# Antibody Fv design against a DUF6894 domain-containing protein

The target was a DUF6894 domain-containing protein from an unclassified Bosea, possibly a single domain of it.

Target sequence: MPHYFFMTRAGAAVSDGIDPVELPDDGTALAEAIRSLGEMAKDELPLGVREISVTVRTAQGKTIYDARLAISVTSRSD

Starting Fv, with heavy (H:) and light (L:) chains each numbered sequentially: VH: EVQLVESGGGLVKPGGSLRLSCAASGYSITSFYMHWVRQAPGKGLEWIGYIQPSKGKTHYNEKFKTRFTISVDKAKNSAYLQMNSLRAEDTAVYYCTRAGVGQGGFAYWGQGTLVTVSS VL: DIQMTQSPSSLSASVGDRVTITCRASEDINNYLAWYQQKPGKVPKLLIYDASTLQTGVPSRFSGTGSGTDYTLTISSLQPEDVATYFCQQLYYSPSTFGQGTKLEIK

Computed backbone of the complex, before any changes:
């Protein structure tokens, strides 16, 4: 099965995908990236983070997906 | 007011060890990632790594991963950089730094602490 | 690692001049770029993040543009207090990396 690298960014905190993940195809890798965004949102957004992202790279070093999740917060007063 | 204060720098011989401290005030250290960055004489800025202090998750520049360890003490509202097997090229000012809310950059910096590695 | 190459390495300009400093990444960094100012004896100060977003409290004469591999910091009208070394930083790939710096002086 192909290997994929999942690189994450939570605001200014960036990581690389040193440990490859073995998945059957690109579509499965995308689904996993989206799942990871959902899981990160719970833990990362309360840490002053307004954007998180997951980048999917192939074993050949090609970026095939760059998935982003962003929130905006507006302060309201009467 | 958010403040970061580094301490623990000094002169150390090659092969030695040193632990740097970063005391945070004005916020809870568990609420934001903490990064370490250094600036060597004649070189620019170099990113070392970070800790996500609520979960203790760390990530390092591979250059330092075997010799440097980042940790946090929530009770003291402080982060630490443990440096082992020091070399002359580790001579630098070491900073702890933090992003602002919603920012893709380091808005808060300590004053830095100088580490000199010399025989 | 992503190499960040700044140009020029140093420059001198007159008060009121438009100054541009460029930063080239060795790979596409998708606008995950910050600019810092470091005055002599001081710590770095964040000017711009996400390639073009001005940090709170930074004068509007500073602006950032660019995409992909090529990014530019512009000072629209140079002031005496802008004497500093300027650094770019990419925050897309680990390890995060900085440019070598551009030293700006007033003629």
């Amino acid at each position: 099965m192909p290997h994929y690298f999942f690189m994450t960014r939570a605001g200014a905190a960036v990581s690389d995908g040193i440990d490859p993940v073995e998945l059957p195809d690109d579509g499965t890798a995308l689904a996993e990236a989206i799942r990871s965004l959902g899981e990160m949102a719970k833990d990362e957004l309360p840490l002053g983070v307004r954007e998180i992202s997951v980048t999917v790279r192939t074993a050949q070093g090609k970026t095939i997906y760059d998935a982003r999740l962003a929130i905006s917060v507006t302060s309201r007063s009467d | 007011e958010v403040q970061l204060v580094e301490s623990g720098g000094g002169l150390v011989k090659p092969g030695g060890s040193l632990r740097l401290s970063c005391a945070a005030s004005g916020y809870s250290i568990t609420s934001f990632y903490m990064h370490w960055v250094r600036q060597a004489p004649g070189k620019g800025l170099e990113w070392i790594g970070y800790i996500q202090p609520s979960k203790g998750k760390t990530h390092y520049n591979e250059k330092f991963k075997t010799r440097f360890t980042i940790s946090v003490d929530k009770a003291k509202n402080s982060a630490y950089l443990q440096m082992n097997s020091l070399r002359a090229e580790d001579t630098a000012v070491y900073y702890c730094t933090r992003a602002g809310v919603g920012q893709g950059g380091f808005a808060y910096w300590g004053q830095g602490t100088l580490v000199t590695v010399s025989s | 690692d992503i190499q960040m190459t700044q140009s020029p390495s140093s420059l001198s300009a007159s008060v009121g001049d438009r100054v541009t400093i460029t930063c080239r990444a060795s790979e596409d960094i998708n606008n995950y770029l910050a600019w810092y100012q470091q005055k002599p004896g001081k710590v770095p100060k964040l000017l711009i993040y996400d390639a073009s977003t001005l940090q709170t409290g930074v004068p509007s004469r500073f602006s950032g543009t660019g995409s992909g591999t090529d990014y530019t910091l512009t000072i629209s009208s140079l002031q005496p207090e802008d004497v500093a070394t300027y650094f770019c930083q990419q925050l897309y790939y680990s390890p995060s990396t900085f440019g070598q710096g551009t030293k700006l002086e007033i003629k």

All structures and binding outcomes here were computational predictions, and none was measured.

## Step 1: H:Gln52Arg

H:Gln52, in CDR-H2, rested against target Leu47. Incorporating H:Gln52Arg was predicted to reduce affinity, and the starting design remained the incumbent. The arginine formed a salt bridge with target Glu44 and a hydrogen bond to the backbone of target Asp43. However, H:Phe32 and H:Tyr33 lost contact with Leu47, and L:Glu27 lost its salt bridge to target Arg57. The new polar bonds apparently did not repay those losses.

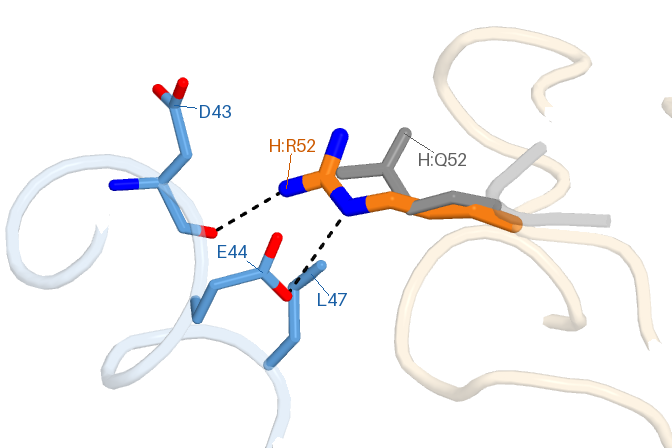
H:Gln52Arg near target Asp43, Glu44 and Leu47, with the old side chain gray, the new one orange and target residues blue. Each close-up shows one of several predicted models, with close polar atoms joined by dashes; the text follows the consensus of the predictions, so the two can differ.

## Step 2: H:Lys55Thr

H:Lys55, also in CDR-H2, lay against Asp43 on the target's helix and formed a salt bridge with it. H:Lys55Thr rendered the binder less potent in the prediction and was dropped. The variant could not be placed reliably on the target, so its contacts were unknown. A short, neutral threonine presumably could not replace lysine's reach or charge.

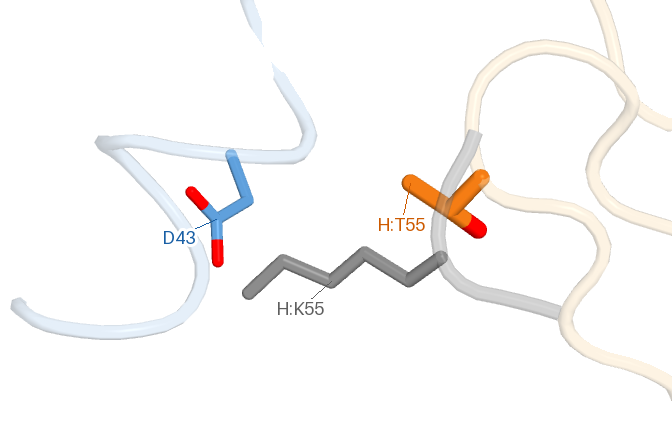
H:Lys55Thr beside target Asp43.

## Step 3: H:Lys55Asp

This change put an acid in place of the lysine that paired with target Asp43. Judged against the incumbent, the H:Lys55Asp variant's predicted hold on the target was far looser. Again no dependable pose emerged. Removing the positive charge had been costly and reversing it was costlier, consistent with repulsion from Asp43. Lysine stayed.

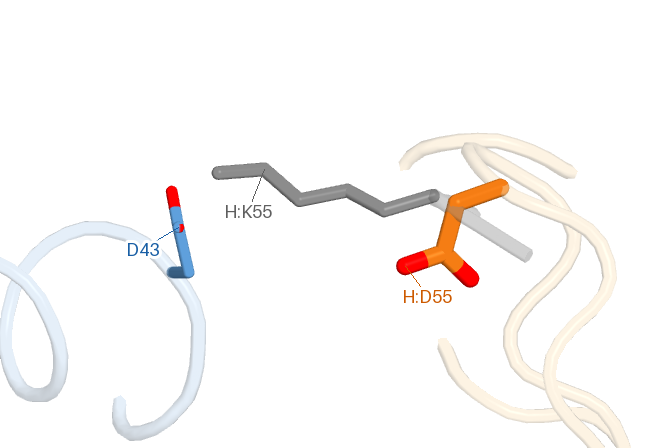
H:Lys55Asp beside target Asp43.

## Step 4: H:Gly104Ala

H:Gly104, in CDR-H3, only grazed Ala12 in a target loop. H:Gly104Ala probably impaired binding, according to the prediction, and was not kept. The alanine made no persistent target contact. Elsewhere, H:His59 met target Asp16, and H:Glu62 came close to that same acid. This like-charge approach may have hurt, or the loop may have needed glycine's flexibility.

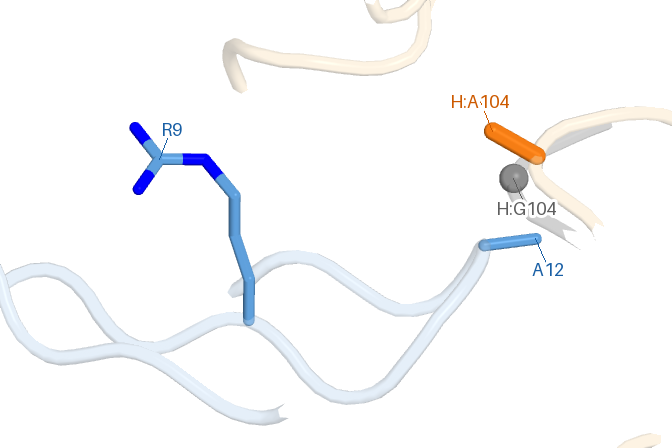
H:Gly104Ala with target Arg9 and Ala12.

## Step 5: L:Leu91Ile

L:Leu91, in CDR-L3, sat against target Ala12. Set against the incumbent, the L:Leu91Ile variant was predicted to bind tighter, and it became the new incumbent. Isoleucine touched the same alanine, so the contacts did not explain the gain. Branching closer to the backbone may have given a snugger fit or a steadier loop.

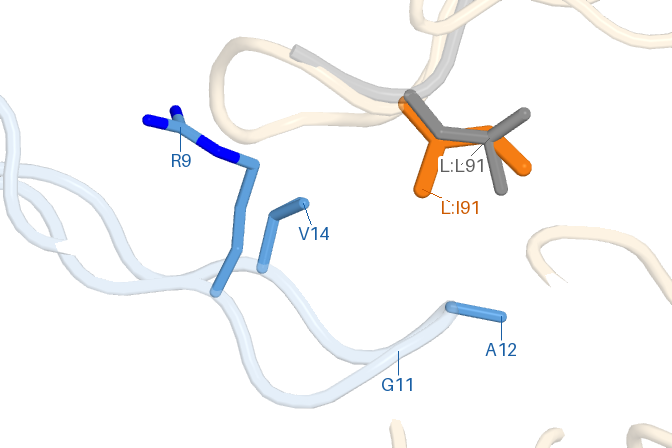
L:Leu91Ile with target Arg9, Gly11, Ala12 and Val14.

## Step 6: H:Ala99Gln

H:Ala99, in CDR-H3, made only glancing contact with target Ala12. Binding-wise, the H:Ala99Gln variant was predicted to be impaired, and it was set aside. Glutamine pressed against Ala12 and hydrogen-bonded to its backbone, but H:Val101 came away from target Gly48. The larger side chain may have shifted CDR-H3, gaining one target loop at the expense of another.

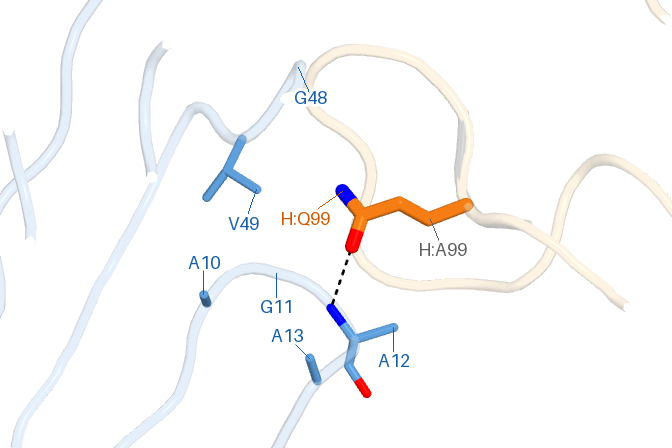
H:Ala99Gln with target Ala10 to Ala13, Gly48 and Val49.

## Step 7: L:Ser94Lys

L:Ser94, in CDR-L3, lay along target Val14, Ser15 and Asp16, where a strand runs into a loop. Incorporating L:Ser94Lys was predicted to reduce affinity sharply, so serine stayed. The variant had no trustworthy pose. Although lysine could in principle pair with Asp16, it may have been too long for a position so close to the target.

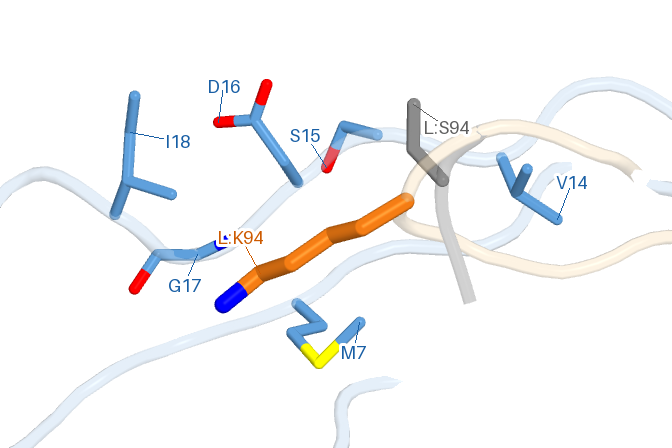
L:Ser94Lys, laid onto the earlier design's pose, with target Met7 and Val14 to Ile18.

## Step 8: H:Val101Asp

H:Val101, in CDR-H3, leaned on target Gly48. H:Val101Asp rendered the binder less potent in the model and was not carried forward. The aspartate formed a salt bridge with target Arg50 in place of the Gly48 contact. Charged groups are costly to pull out of water, and this pair was probably worth less than valine's nonpolar fit.

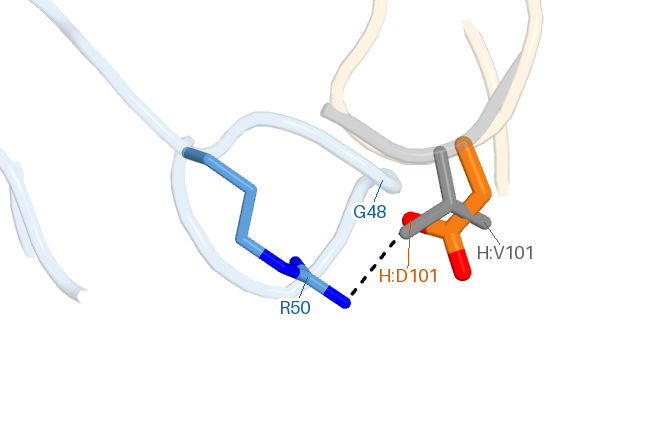
H:Val101Asp with target Gly48 and Arg50.

## Step 9: H:Phe106Ile

H:Phe106, in CDR-H3, pressed against target Ala12. Judged against the incumbent, the H:Phe106Ile variant's computed hold was much looser, and phenylalanine was retained. No reliable binding arrangement was found. Since isoleucine is also hydrophobic, the ring's size and shape probably mattered, either for enclosing Ala12 or for supporting the nearby junction of the heavy and light chains.

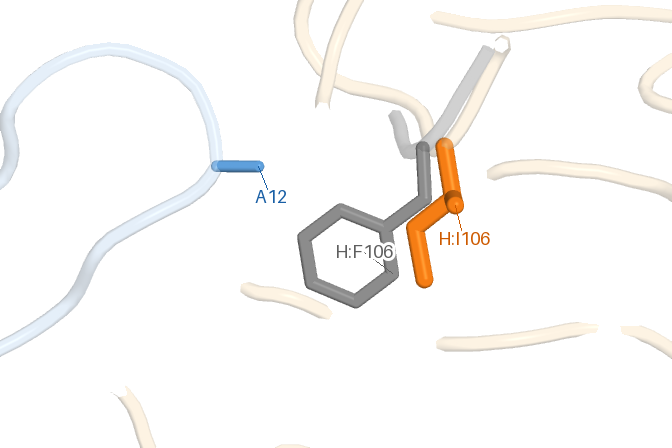
H:Phe106Ile beside target Ala12.

## Step 10: L:Ser94Asp

This change placed an acid where serine met target Val14, Ser15 and Asp16. By the prediction, L:Ser94Asp probably impaired binding severely, and it was discarded. Aspartate kept those contacts and added a hydrogen bond to the backbone of Asp16, but it brought the two negative charges together. Repulsion likely contributed, though the lysine result suggested a broader need for a small, neutral residue.

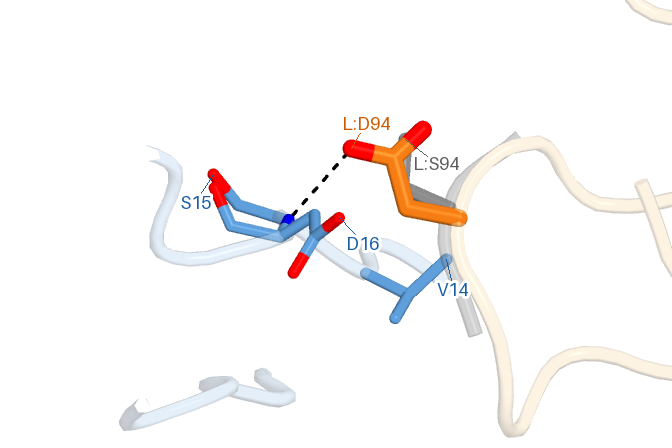
L:Ser94Asp with target Val14, Ser15 and Asp16.

## Step 11: H:Tyr50Thr

H:Tyr50, in CDR-H2, covered target Ala13 and Val14 and hydrogen-bonded to the Val14 backbone. Compared with the incumbent, the H:Tyr50Thr variant was expected to bind far more weakly, so tyrosine stayed. The variant's placement on the target was uncertain. Threonine has a hydroxyl too, but it probably could neither reach the strand nor replace the ring's broad surface.

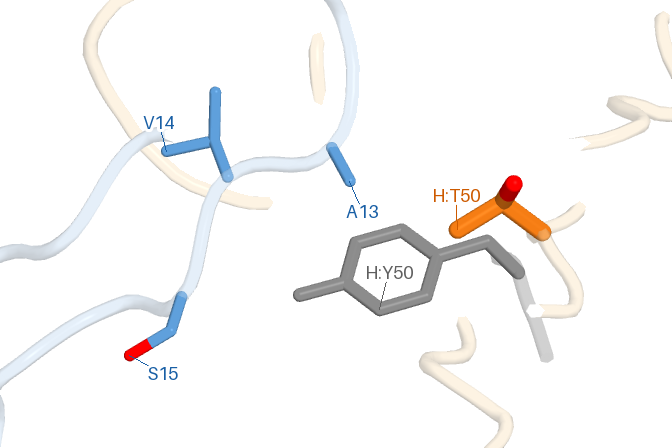
H:Tyr50Thr with target Ala13, Val14 and Ser15.

## Step 12: L:Tyr92Leu

L:Tyr92, in CDR-L3, lay against target Arg9, shared a backbone hydrogen bond with it, and also hydrogen-bonded to target Asp66. Binding-wise, the L:Tyr92Leu variant was predicted to be essentially unchanged, and the incumbent stood. Leucine only brushed target Arg9, Val14 and Thr55. L:Tyr93 gained contact with Thr55, while H:Tyr33 lost target Ala10. The tyrosine's bonds may have contributed little, or the neighboring gain may have offset their loss.

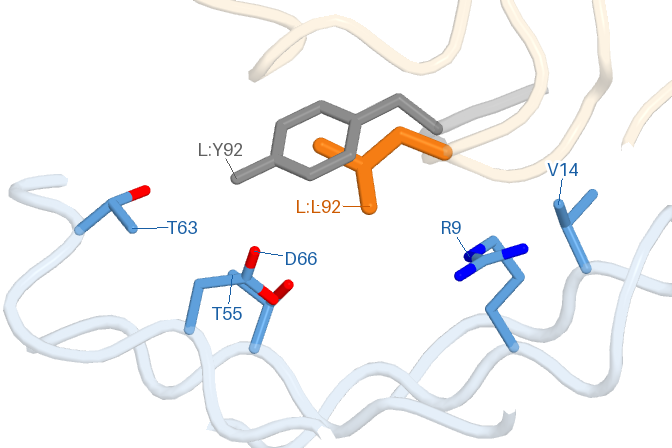
L:Tyr92Leu with target Arg9, Val14, Thr55, Thr63 and Asp66.

## Step 13: L:Ser94Tyr

Here an aromatic ring replaced the serine alongside target Val14, Ser15 and Asp16. Incorporating L:Ser94Tyr was predicted to reduce affinity greatly, and the change was rejected. The model could not settle on a pose. Tyrosine is uncharged, so charge alone could not account for the results at this position, and lack of room was a plausible common cause.

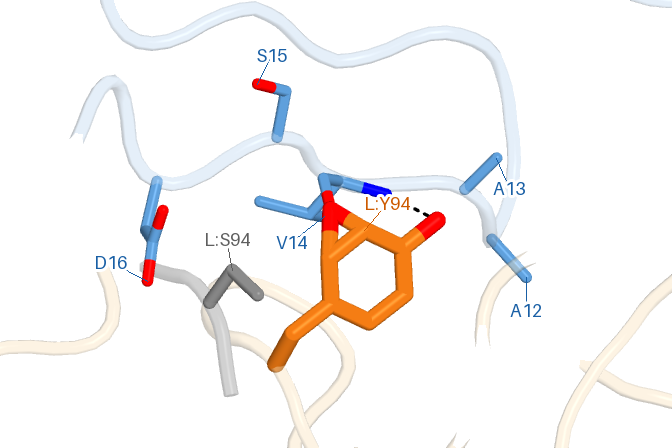
L:Ser94Tyr with target Ala12 to Asp16.

## Step 14: H:Phe32Tyr

H:Phe32, in CDR-H1, rested on target Leu47 and Gly48. H:Phe32Tyr rendered the binder less potent in the calculation and was not adopted. Tyrosine touched the same residues, so the contacts offered no clear explanation. Its hydroxyl gained no hydrogen bond to the target and may have been a burden beside this nonpolar patch.

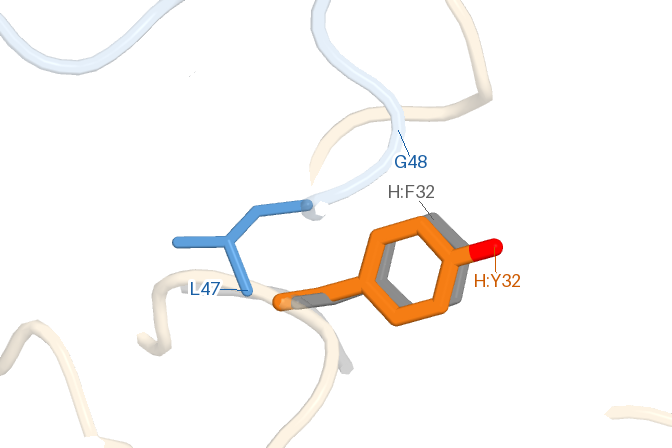
H:Phe32Tyr with target Leu47 and Gly48.

## Step 15: L:Tyr92Arg

This change replaced the tyrosine that contacted target Arg9 and hydrogen-bonded to target Asp66. Judged against the incumbent, the L:Tyr92Arg variant's predicted hold was firmer, and it took over as the incumbent, with L:Ile91 retained. Arginine formed a salt bridge with Asp66, although H:Tyr33 lost contact with target Ala10 and L:Tyr93 no longer lay flush against target Arg57. Leucine had suggested that the ring was dispensable, so the gain probably came from giving Asp66 an oppositely charged partner.

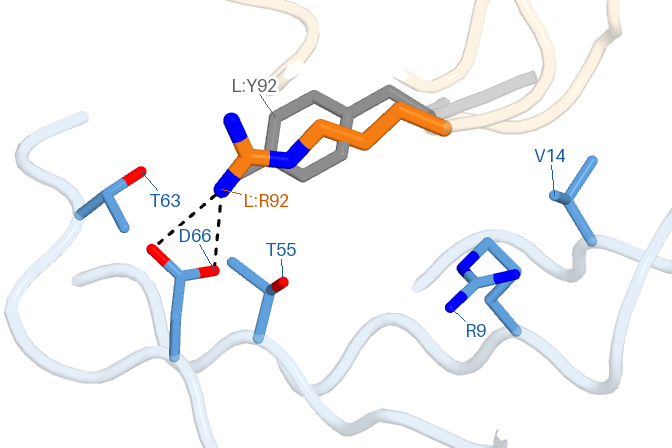
L:Tyr92Arg with target Arg9, Val14, Thr55, Thr63 and Asp66.

## Step 16: L:Ser94Arg

In the new incumbent, L:Ser94 still lay along target Val14, Ser15 and Asp16. L:Ser94Arg probably impaired binding heavily, going by the prediction, and serine was kept. The variant could not be positioned with confidence. Basic, acidic and aromatic replacements had all fared much worse, and each was larger than serine, which pointed to a tight space.

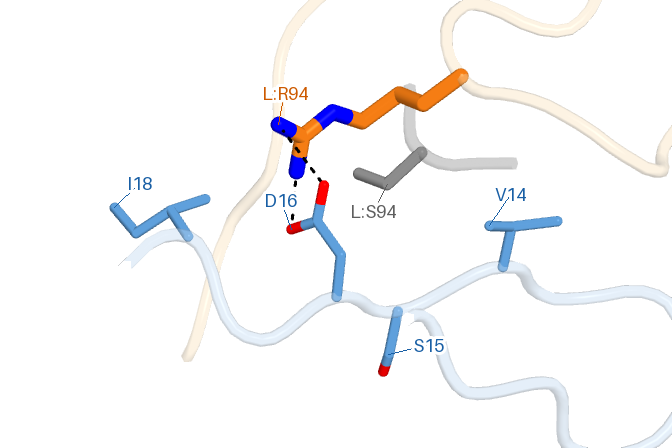
L:Ser94Arg with target Val14, Ser15, Asp16 and Ile18.

## Step 17: H:Ser31Asp

H:Ser31, in CDR-H1, skimmed target Pro46, Leu47 and Gly48. Relative to the incumbent, the H:Ser31Asp variant was predicted to bind more weakly, and it was dropped. Aspartate touched the same loop just as lightly, and L:Asn30 gained a hydrogen bond to target Asp66. Neither observation explained the loss, though an unpaired charge beside a nonpolar loop may have been unfavorable.

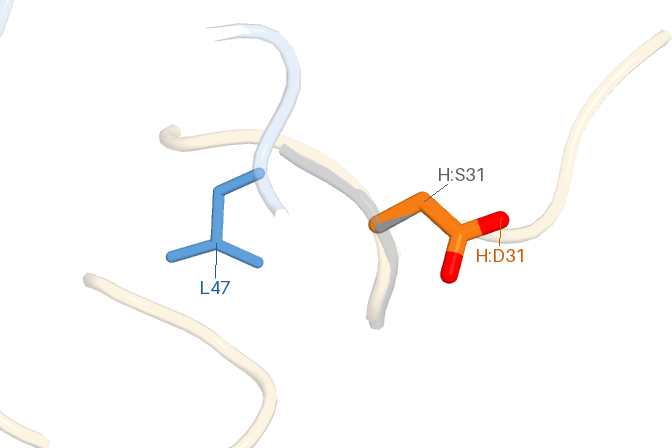
H:Ser31Asp beside target Leu47.

## Step 18: L:Tyr93Phe

L:Tyr93, in CDR-L3, lay on Met7 and Thr55 in the target's strands and hydrogen-bonded to target Arg57. Binding-wise, the L:Tyr93Phe variant was predicted to be improved, and it became the incumbent. Phenylalanine kept the Met7 and Thr55 contacts and settled against Arg57 in place of the hydrogen bond. H:Glu62 also no longer sat close to target Asp16. Better seating of the ring, relief of that repulsion, or both could have accounted for the gain.

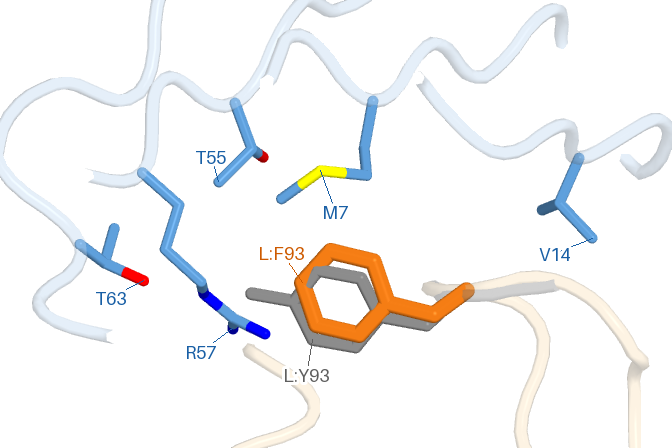
L:Tyr93Phe with target Met7, Val14, Thr55, Arg57 and Thr63.

## Final design

The best design overall carried L:Leu91Ile + L:Tyr92Arg + L:Tyr93Phe, all in CDR-L3, with the heavy chain unchanged. It was predicted to bind far better than the starting design, and its modelled interface was moderately confident.

Final sequence: VH: EVQLVESGGGLVKPGGSLRLSCAASGYSITSFYMHWVRQAPGKGLEWIGYIQPSKGKTHYNEKFKTRFTISVDKAKNSAYLQMNSLRAEDTAVYYCTRAGVGQGGFAYWGQGTLVTVSS VL: DIQMTQSPSSLSASVGDRVTITCRASEDINNYLAWYQQKPGKVPKLLIYDASTLQTGVPSRFSGTGSGTDYTLTISSLQPEDVATYFCQQIRFSPSTFGQGTKLEIK

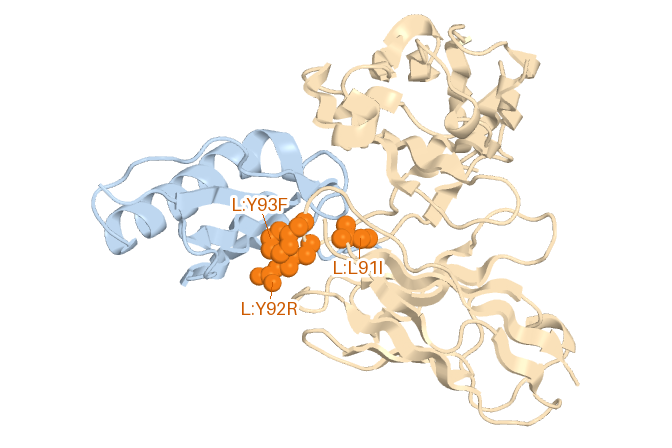
The whole final complex, with the target pale blue, the binder pale orange and the side chains that differ from the start as orange spheres.

## What the predictions favor against this target

Around target Ala12 to Val14, the predictions favored well-shaped hydrophobic and aromatic side chains: L:Ile91 and H:Phe106 against Ala12, and H:Tyr50 along the strand. Shrinking either aromatic was very costly, while enlarging H:Ala99 or H:Gly104 also hurt. Beside target Val14 to Asp16, the small, neutral L:Ser94 was preferred by a wide margin over every replacement tried.

The target's Leu47 and Gly48 loop favored nonpolar cover from H:Phe32 and H:Val101, with H:Gln52 alongside. Target Met7, Thr55 and Arg57 likewise suited the plain ring of L:Phe93. Positive charge was favored where it met a target acid directly, with H:Lys55 at Asp43 and L:Arg92 at Asp66. H:Tyr33, H:His35, H:Gly102, L:Glu27 and L:Tyr32 also contributed contacts but were never varied.

The predictions argued against acids facing target Asp16 or Asp43, bulk at L:Ser94, and added polarity beside Leu47 and Gly48. New hydrogen bonds and salt bridges did not help when they displaced the existing fit against that loop.